# Redesigning an antibody Fv against endoribonuclease L-PSP

The starting design was an antibody Fv of 232 residues, modelled against a loop-rich surface of endoribonuclease L-PSP from Pseudomonadota.

Target sequence: MSQITRIGTTARWSDVVIHNGTLYVVEVPATLEADLQSQTREVLTSLTRLLEENGSGVDKIVMATIYLKEIGDIAAFNELWDAWLPAGTAPVRCCVQARLAHDDYKVEIQLTAAV

Starting design: VH: EVQLVQSGAEVKKPGESLKISCKGSGYTSTNVKFGWVRQMPGKGLEWMGDIVQLSLKIYYSEKFKVQVTISADKSISTAYLQWSSLKASDTAMYYCARGGPKEIYQYAYWGQGTLVTVSS VL: DIVMTQTPLSLSVTPGQPASISCRSSQSLVDSNGYTYLHWYLQKPGQSPQLLIYEASWRGEGVPDRFSGSGSGTDFTLKISRVEAEDVGVYYCMQSKRYPYTFGQGTKVEIK

Structure prediction before any mutation:
């Protein structure tokens, strides 16, 4: 049975889970009073660090699911997203509007990545 | 396990400067906030402000905005609380606490406290 | 600022008896998703505060089930079904809905 590595585990979540060469991570913004662009930069910066510290990288993302509080923000989100990705490395991607767990989350990103 | 370790107790004179620290360990996500809480002798808890570890963005309680400086060094997961000129009224216990957005800023982790005593 | 008001400010309890602490906020602490930004902390003598209840009703890690939280909107209650000697200390409610975050005045619980 393959080992599951769990990092930063609480009673309700883990920061990172690794299983069968795949890294799973979800991130939300920390500065809830900030606008979408600021929240997105926080989330993408945190995801970069979590990926790299655990043997992965932005160029190794396989699948991304983006949840936006307001789908009308997708163009502003895409400007930051597109600039963040190395050329030729875009993952399969889903971007949808969702009611998020905190009213002030404007973005939440779920990734799977190769290790 | 998540731990917050604060710098040791300080005995100072009025007019001196001071910088106390809070170092976090036992977690990998840096998308968290460090909060500072004052407790004057025999009194309750007062929220002073917080700082986002990764972005270094700060929010101060208005009461403390001009009295202290909050800062952090994200490379060593350390937050700081600083006075340029201490007053006797700054004598208190100072706690740091960590909250993250996934924790909905419930301070689940607290440092041991730093006692600051300011007297001539 | 959201004002947090605790009652009573002091409570003497016979061991094994229940205790109840009220916390009232000047504004609703519930958002449109139903999430409640109200948390309870215990500060035992000589110790740092520790998380007891989060989101009004969820027990923190390792917290005994004799502690329970309830309430919605602006009125919240912490209950201890059977007070033990180790429960002595000061109990604080805190809101994290809006900056600045604010604490109640504290409720000192003693054994008589």
């Amino acid at each position: 049975m393959s080992q599951i590595t769990r990092i930063g585990t609480t009673a309700r979540w883990s920061d990172v889970v690794i299983h069968n060469g795949t890294l799973y991570v979800v991130e939300v913004p920390a500065t809830l009073e900030a606008d979408l662009q600021s929240q997105t930069r926080e989330v993408l910066t945190s995801l970069t660090r979590l990926l790299e510290e655990n043997g992965s990288g932005v160029d190794k993302i396989v699948m991304a699911t983006i949840y936006l509080k307001e789908i009308g923000d997708i163009a502003a989100f895409n400007e930051l997203w597109d600039a963040w990705l190395p050329a030729g490395t875009a993952p399969v991607r889903c971007c949808v509007q969702a009611r998020l767990a905190h009213d002030d989350y404007k973005v939440e990103i779920q990734l799977t990545a190769a290790v | 396990e998540v731990q917050l370790v604060q710098s040791g107790a300080e005995v100072k004179k009025p007019g001196e400067s001071l910088k106390i620290s809070c170092k976090g360990s036992g977690y990998t996500s840096t998308n968290v906030k460090f909060g500072w809480v004052r407790q004057m002798p025999g009194k309750g808890l007062e929220w002073m402000g917080d700082i986002v570890q990764l972005s270094l963005k700060i929010y101060y309680s208005e009461k403390f905005k001009v009295q202290v400086t909050i800062s952090a060094d994200k490379s060593i997961s350390t937050a700081y609380l600083q006075w340029s000129s201490l007053k006797a009224s700054d004598t208190a216990m100072y706690y740091c606490a960590r909250g993250g957005p996934k924790e909905i800023y419930q301070y689940a982790y607290w440092g041991q406290g730093t006692l600051v005593t300011v007297s001539s | 600022d959201i004002v947090m008001t605790q009652t009573p400010l002091s409570l003497s309890v016979t061991p094994g008896q229940p205790a109840s602490i009220s916390c009232r906020s000047s504004q609703s602490l519930v958002d449109s998703n139903g999430y409640t930004y109200l948390h309870w902390y215990l500060q035992k003598p000589g110790q740092s505060p520790q998380l007891l209840i989060y989101e009004a009703s969820w027990r923190g890690e390792g917290v005994p089930d004799r502690f329970s939280g309830s309430g919605s909107g602006t009125d919240f209650t912490l209950k201890i079904s059977r007070v033990e000697a180790e429960d002595v200390g000061v109990y604080y409610c805190m809101q994290s809905k809006r900056y600045p975050y604010t604490f109640g005045q504290g409720t000192k619980v003693e054994i008589k």

Binder residues carry a VH or VL label, and numbering runs sequentially along each chain. In CDR-H1, VH Thr30 and Asn31 lay against a target helix bearing Ser46 and Arg49, with VH Leu54 of CDR-H2 alongside. CDR-H3 reached target Trp13 and the stretch from Val26 to Ala30, while CDR-L1 hydrogen-bonded to the target loop from Arg99 to Asp103.

All structures and binding outcomes here were computed, with nothing measured. A script built each candidate from the parent, meaning the best design up to that point, and the two were then compared.

1. VH K102H was predicted to be damaging. In the parent, this CDR-H3 lysine rested on target Trp13 and hydrogen-bonded to the backbone of target Val26. The candidate could not be placed reliably on the target, so its contacts are unknown. Histidine may lack the reach to do both jobs.

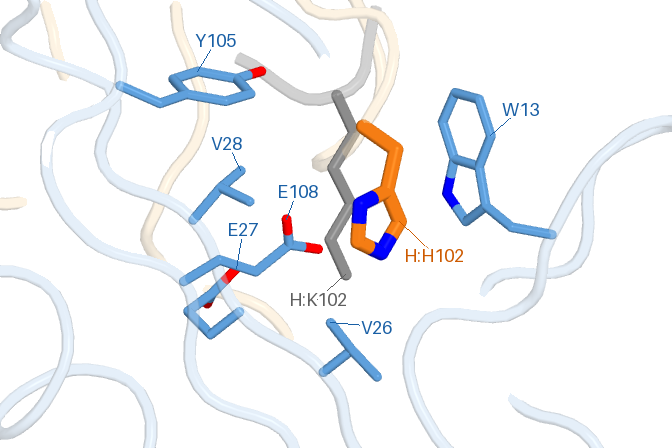
VH K102H, with the old side chain in gray, the new one in orange and target residues, including Trp13 and Val26, in blue. The close-ups each come from a single predicted structure, whose polar contacts are dashed; the text follows the consensus of the predictions, so the two can differ.

2. VH L54N left predicted binding essentially unchanged. Leucine's packing against target Thr45 and Ser46 gave way to a hydrogen bond with the backbone of target Glu42. Elsewhere, VH Asn31 lost contact with target Ser46, and VH Pro101 with target Val28 and Tyr105. The gains and losses may have cancelled, and the parent stayed.

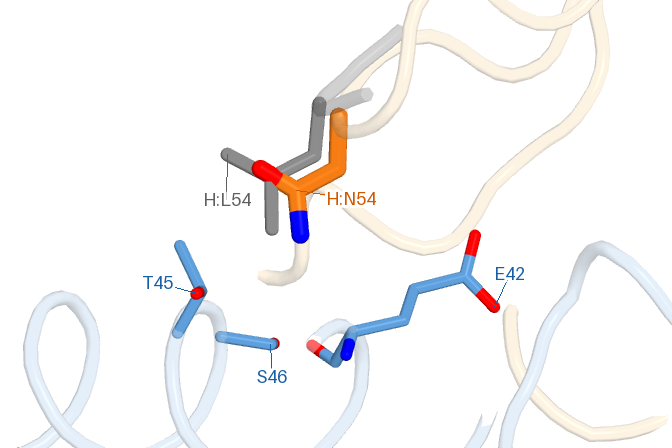
VH L54N beside target Glu42, Thr45 and Ser46.

3. VH K33N + VL N33D + VL K97R gave a predicted loss, with no dependable model of the complex. VH Lys33 had only grazed the target and VL Lys97 had no consistent contact, but VL Asn33 had hydrogen-bonded to target Arg99 and the Leu100 backbone. Aspartate would remove a hydrogen-bond donor and add negative charge near target Asp103, making it a plausible but unproven cause.

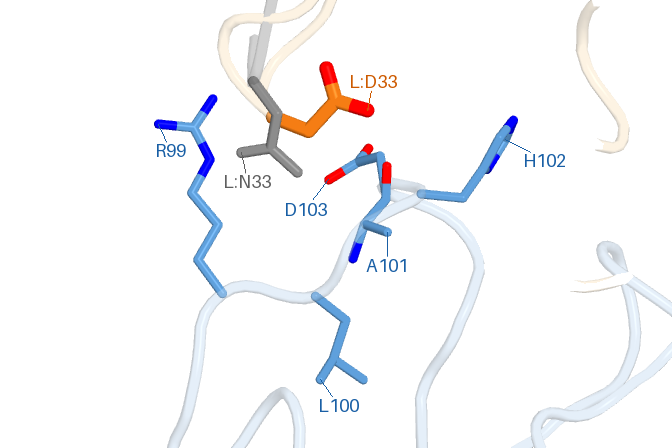
VL N33D beside the target loop from Arg99 to Asp103.

4. VH T30I improved predicted binding and was carried forward. Both side chains packed against target Arg49, and the only other difference was that VL Asn33 stopped packing on target Arg99, so the contacts do not explain the gain. Perhaps the more hydrophobic isoleucine better suited the carbon stem of the arginine.

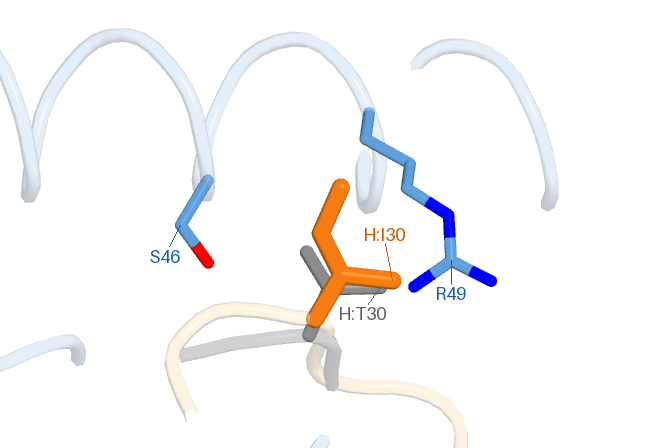
VH T30I with target Ser46 and Arg49.

5. For VH Y27R + VH L54S + VH S55A, the result was a large predicted loss, and the binding orientation became uncertain. Of the replaced residues, only VH Leu54 had made substantial contact, against target Thr45 and Ser46. Serine may have been too small there, although the other changes could have disturbed the shape of their loops.

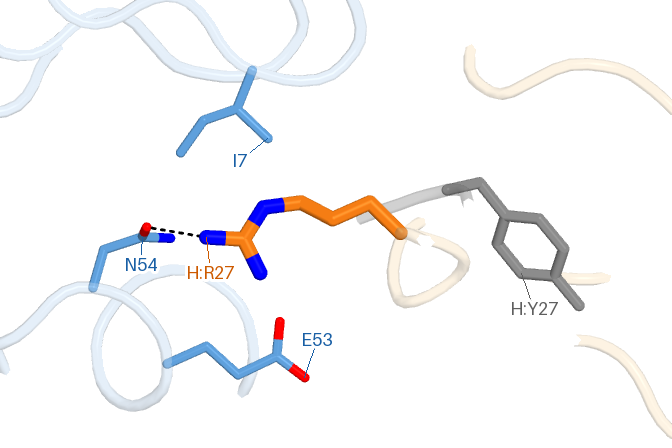
VH Y27R with target Ile7, Glu53 and Asn54.

6. VH L54N, tried again on the parent containing VH Ile30, was predicted to be advantageous and was kept. Asparagine again exchanged leucine's packing for a hydrogen bond to the target Glu42 backbone. This time VH Asn31 also packed on that glutamate and bonded to its backbone, while VL Tyr35 eased away from target Ala101. The isoleucine may have seated CDR-H1 so that both asparagines could engage the helix. A neutral change can be worth revisiting once its surroundings have changed.

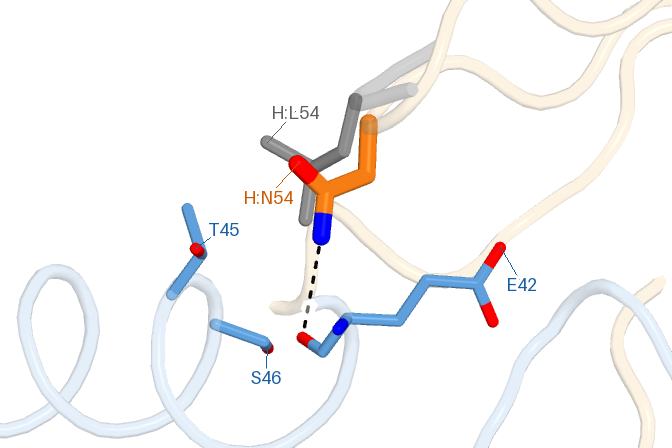
VH L54N against target Glu42, Thr45 and Ser46.

7. VH I30L was predicted to be tolerated, with no clear gain. Leucine kept isoleucine's packing on target Ser46 and Arg49, reached target Thr45 and made a backbone hydrogen bond to target Ser46. Meanwhile, VH Ser29 lost its backbone bond to target Asp15. Either branched hydrophobic residue seemed to fit, and isoleucine remained.

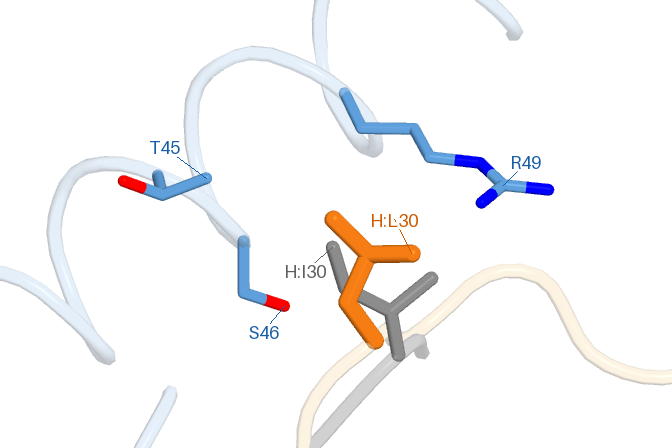
VH I30L with target Thr45, Ser46 and Arg49.

8. With VL Y35H, predicted binding stayed about level. Tyrosine had only brushed target Ala101, whereas histidine hydrogen-bonded to its backbone. A new polar bond may earn little if it merely replaces one to water, and the change was not adopted.

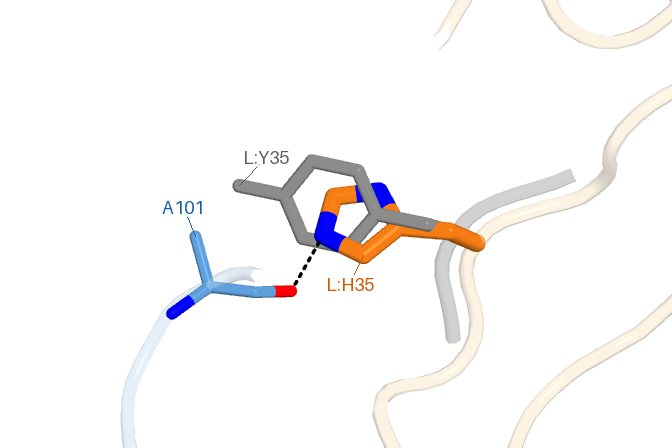
VL Y35H next to target Ala101.

9. VH N54V + VL Y35R + VL E55D sharply reduced predicted binding. Valine packed on target Glu42 and Thr45 but gave up the backbone hydrogen bond. The shorter aspartate lost the salt bridge from VL Glu55 to target Arg12, and VL Arg35 hardly reached target Ala101. VH Ser29 also lost its bond to target Asp15. New contacts from VH Ser55 and VL Tyr99 apparently did not offset these polar losses, though no single change can be blamed.

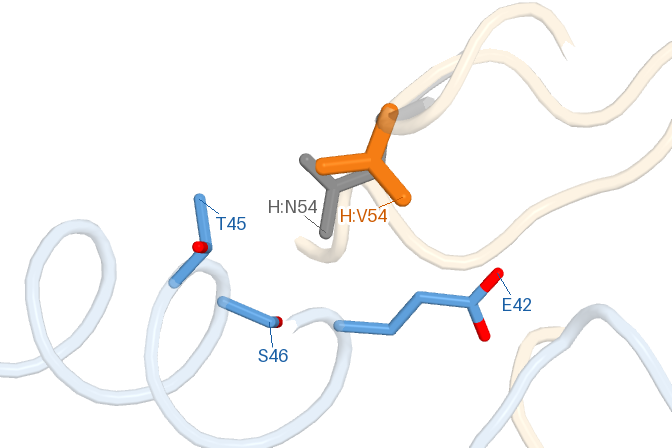
VH N54V with target Glu42, Thr45 and Ser46.

10. VH N31Q + VL S32N + VL N33P was predicted to be highly damaging. Glutamine preserved most contacts of VH Asn31 but lost the bond to the target Glu42 backbone. VL Asn32 bonded to target Arg99 without keeping serine's link to target Asp103. VL Pro33 still packed on target Arg99, but the hydrogen bonds to that residue and to the Leu100 and Ala101 backbone disappeared. Each change removed polar contacts, so any could have contributed.

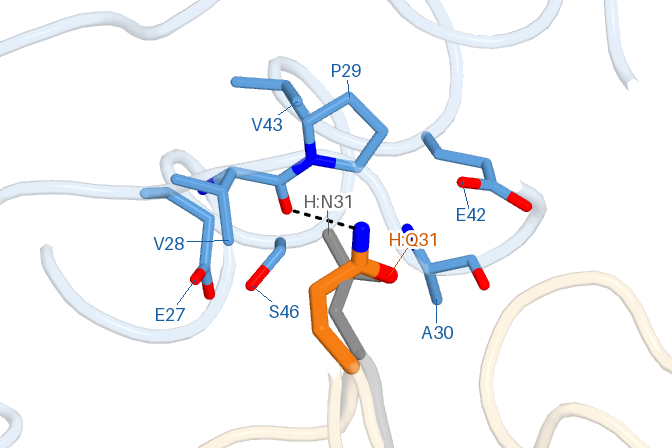
VH N31Q among target Glu27, Val28, Ala30, Glu42 and Ser46.

11. On its own, VL N33M caused a large predicted loss. Methionine lay against target Arg99 and Asp103 but made none of asparagine's hydrogen bonds to target Arg99, Leu100 and Ala101. VH Tyr59 gained contact with target Glu33 without rescuing the candidate. The Arg99 loop appears to favor a compact amide here, consistent with the candidates that carried aspartate or proline.

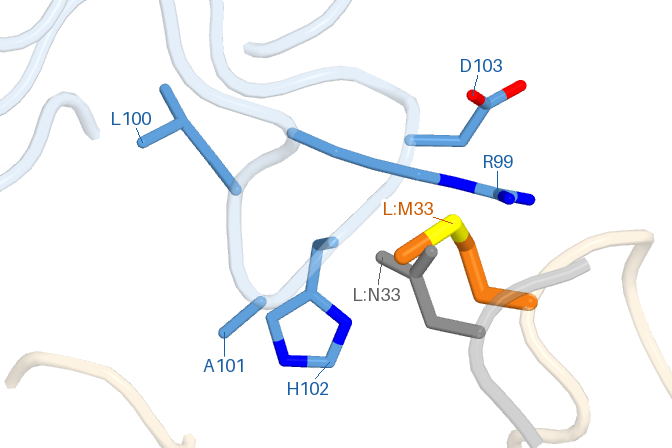
VL N33M with target Arg99, Leu100, Ala101 and Asp103.

12. VH I30D greatly reduced predicted binding. Aspartate formed a salt bridge with target Arg49 and still packed against it, but lost isoleucine's contact with target Ser46. Pairing opposite charges may not have repaid the cost of stripping water from a carboxylate. Together with the threonine and leucine results, this suggests a preference for hydrophobic packing.

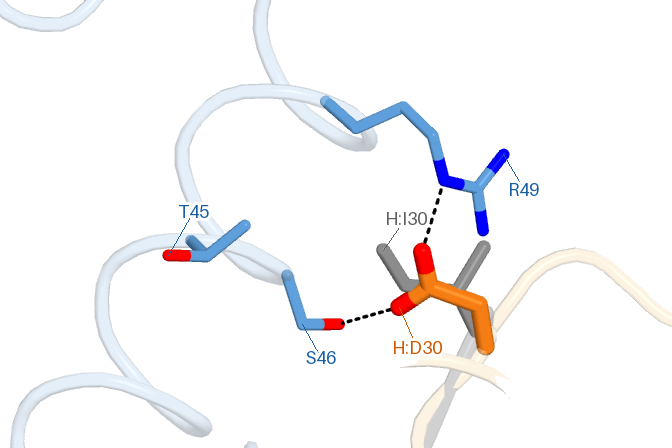
VH I30D beside target Thr45, Ser46 and Arg49.

13. VH K57Y + VH G100R + VL Y35R produced a large predicted gain and became the parent. Tyrosine kept lysine's contact with target Thr31 and extended it to target Glu33. VH Arg100 reached target Thr10, where glycine had made no lasting contact, and VL Arg35 hydrogen-bonded to the target Ala101 backbone. VH Ser29 lost its bond to target Asp15. Larger side chains probably helped by broadening the interface, but the credit belongs to the set, especially as VL Y35R had also appeared in candidate 9.

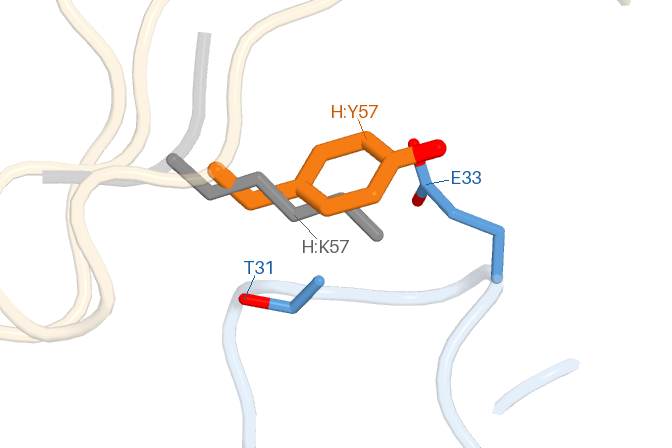
VH K57Y with target Thr31 and Glu33.

14. VH N54G was predicted to be severely damaging. Asparagine had both packed on target Glu42 and bonded to its backbone, while glycine maintained no contact. Removing the side chain likely cost an anchor on the helix and may also have loosened CDR-H2.

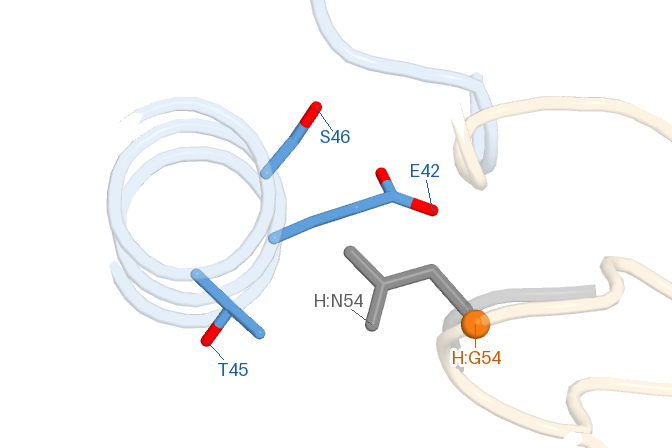
VH N54G near target Glu42, Thr45 and Ser46.

15. After VL Y37L, predicted binding was reduced. The tyrosine ring had rested against target His102, which leucine apparently could not reach. VH Ser29 also lost its bond to target Ser46 and VH Pro101 its packing on target Asp15, although VH Arg100 picked up target Trp13.

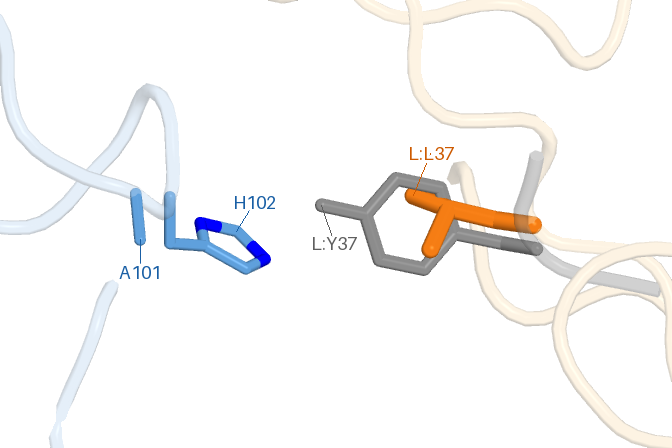
VL Y37L with target Ala101 and His102.

16. VH Y57L + VH Y59F + VL Y54I led to a predicted loss. VH Leu57 only skimmed target Thr31, while VH Phe59 took up packing on target Thr31 and Glu33. The VL framework change removed a faint contact with target Arg12. VH Val52, Asn54 and Ser55 each lost an interaction too, suggesting that CDR-H2 as a whole sat less snugly.

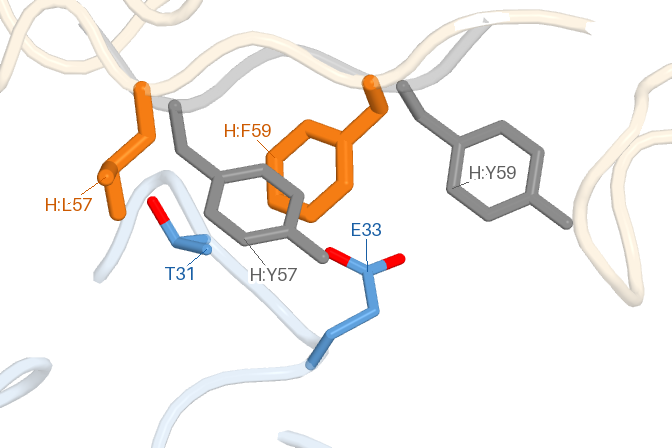
VH Y57L + VH Y59F with target Thr31 and Glu33.

17. VH R100K + VL S32R + VL Y37R brought a steep predicted loss and left no trustworthy binding geometry. In the parent, VH Arg100 had touched target Thr10, VL Ser32 had bonded to target Arg99 and Asp103, and VL Tyr37 had met target His102. Bulky positive side chains may have crowded that loop or repelled its arginine, but the changes were not tested separately.

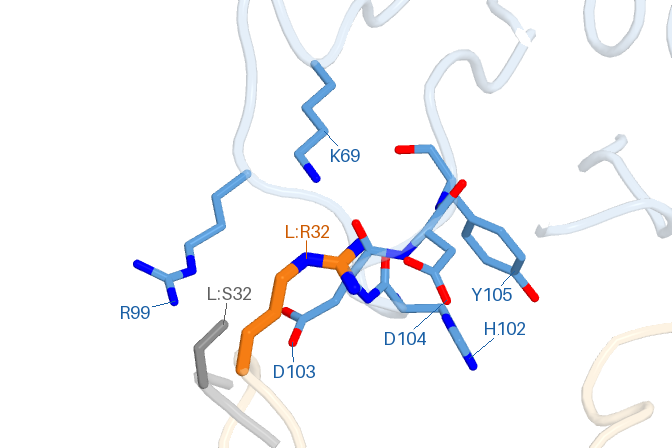
VL S32R, overlaid on the parent's pose, with target Arg99, His102 and Asp103.

The best design overall was candidate 13, carrying VH T30I + VH L54N + VH K57Y + VH G100R + VL Y35R. Its predicted binding was much improved over the start, and its interface was modelled with confidence.

Final design: VH: EVQLVQSGAEVKKPGESLKISCKGSGYTSINVKFGWVRQMPGKGLEWMGDIVQNSLYIYYSEKFKVQVTISADKSISTAYLQWSSLKASDTAMYYCARGRPKEIYQYAYWGQGTLVTVSS VL: DIVMTQTPLSLSVTPGQPASISCRSSQSLVDSNGRTYLHWYLQKPGQSPQLLIYEASWRGEGVPDRFSGSGSGTDFTLKISRVEAEDVGVYYCMQSKRYPYTFGQGTKVEIK

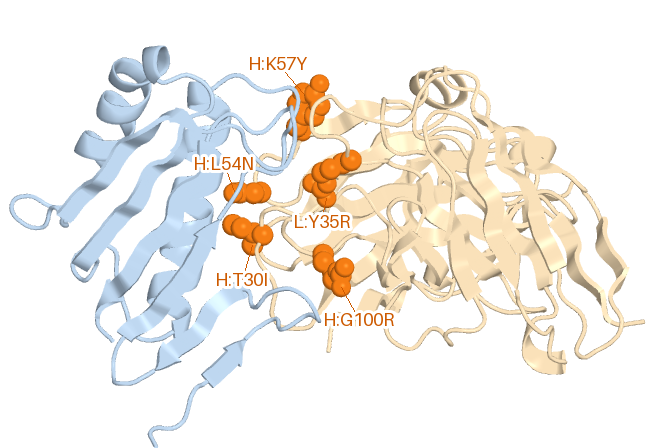
The final complex, with the target in pale blue, the binder in pale orange and the side chains that differ from the start as orange spheres.

Along the target helix from Glu42 to Arg49, the predictions favored isoleucine or leucine at VH 30, together with asparagines at VH 31 and VH 54 that could bond to the target Glu42 backbone. Near target Trp13 and Val26, they preferred the long lysine at VH 102 to histidine. At the target loop from Arg99 to Asp103, they favored keeping small hydrogen-bonding residues, most clearly VL Asn33 and probably VL Ser32, with the aromatic VL Tyr37 against target His102. VH Tyr57, VH Arg100 and VL Arg35 were favored as a group.

The predictions argued against aspartate at VH 30, glycine at VH 54, methionine at VL 33 and leucine at VL 37. Overall, they favored a binder that preserved its key hydrogen bonds to the target backbone and added packing around them.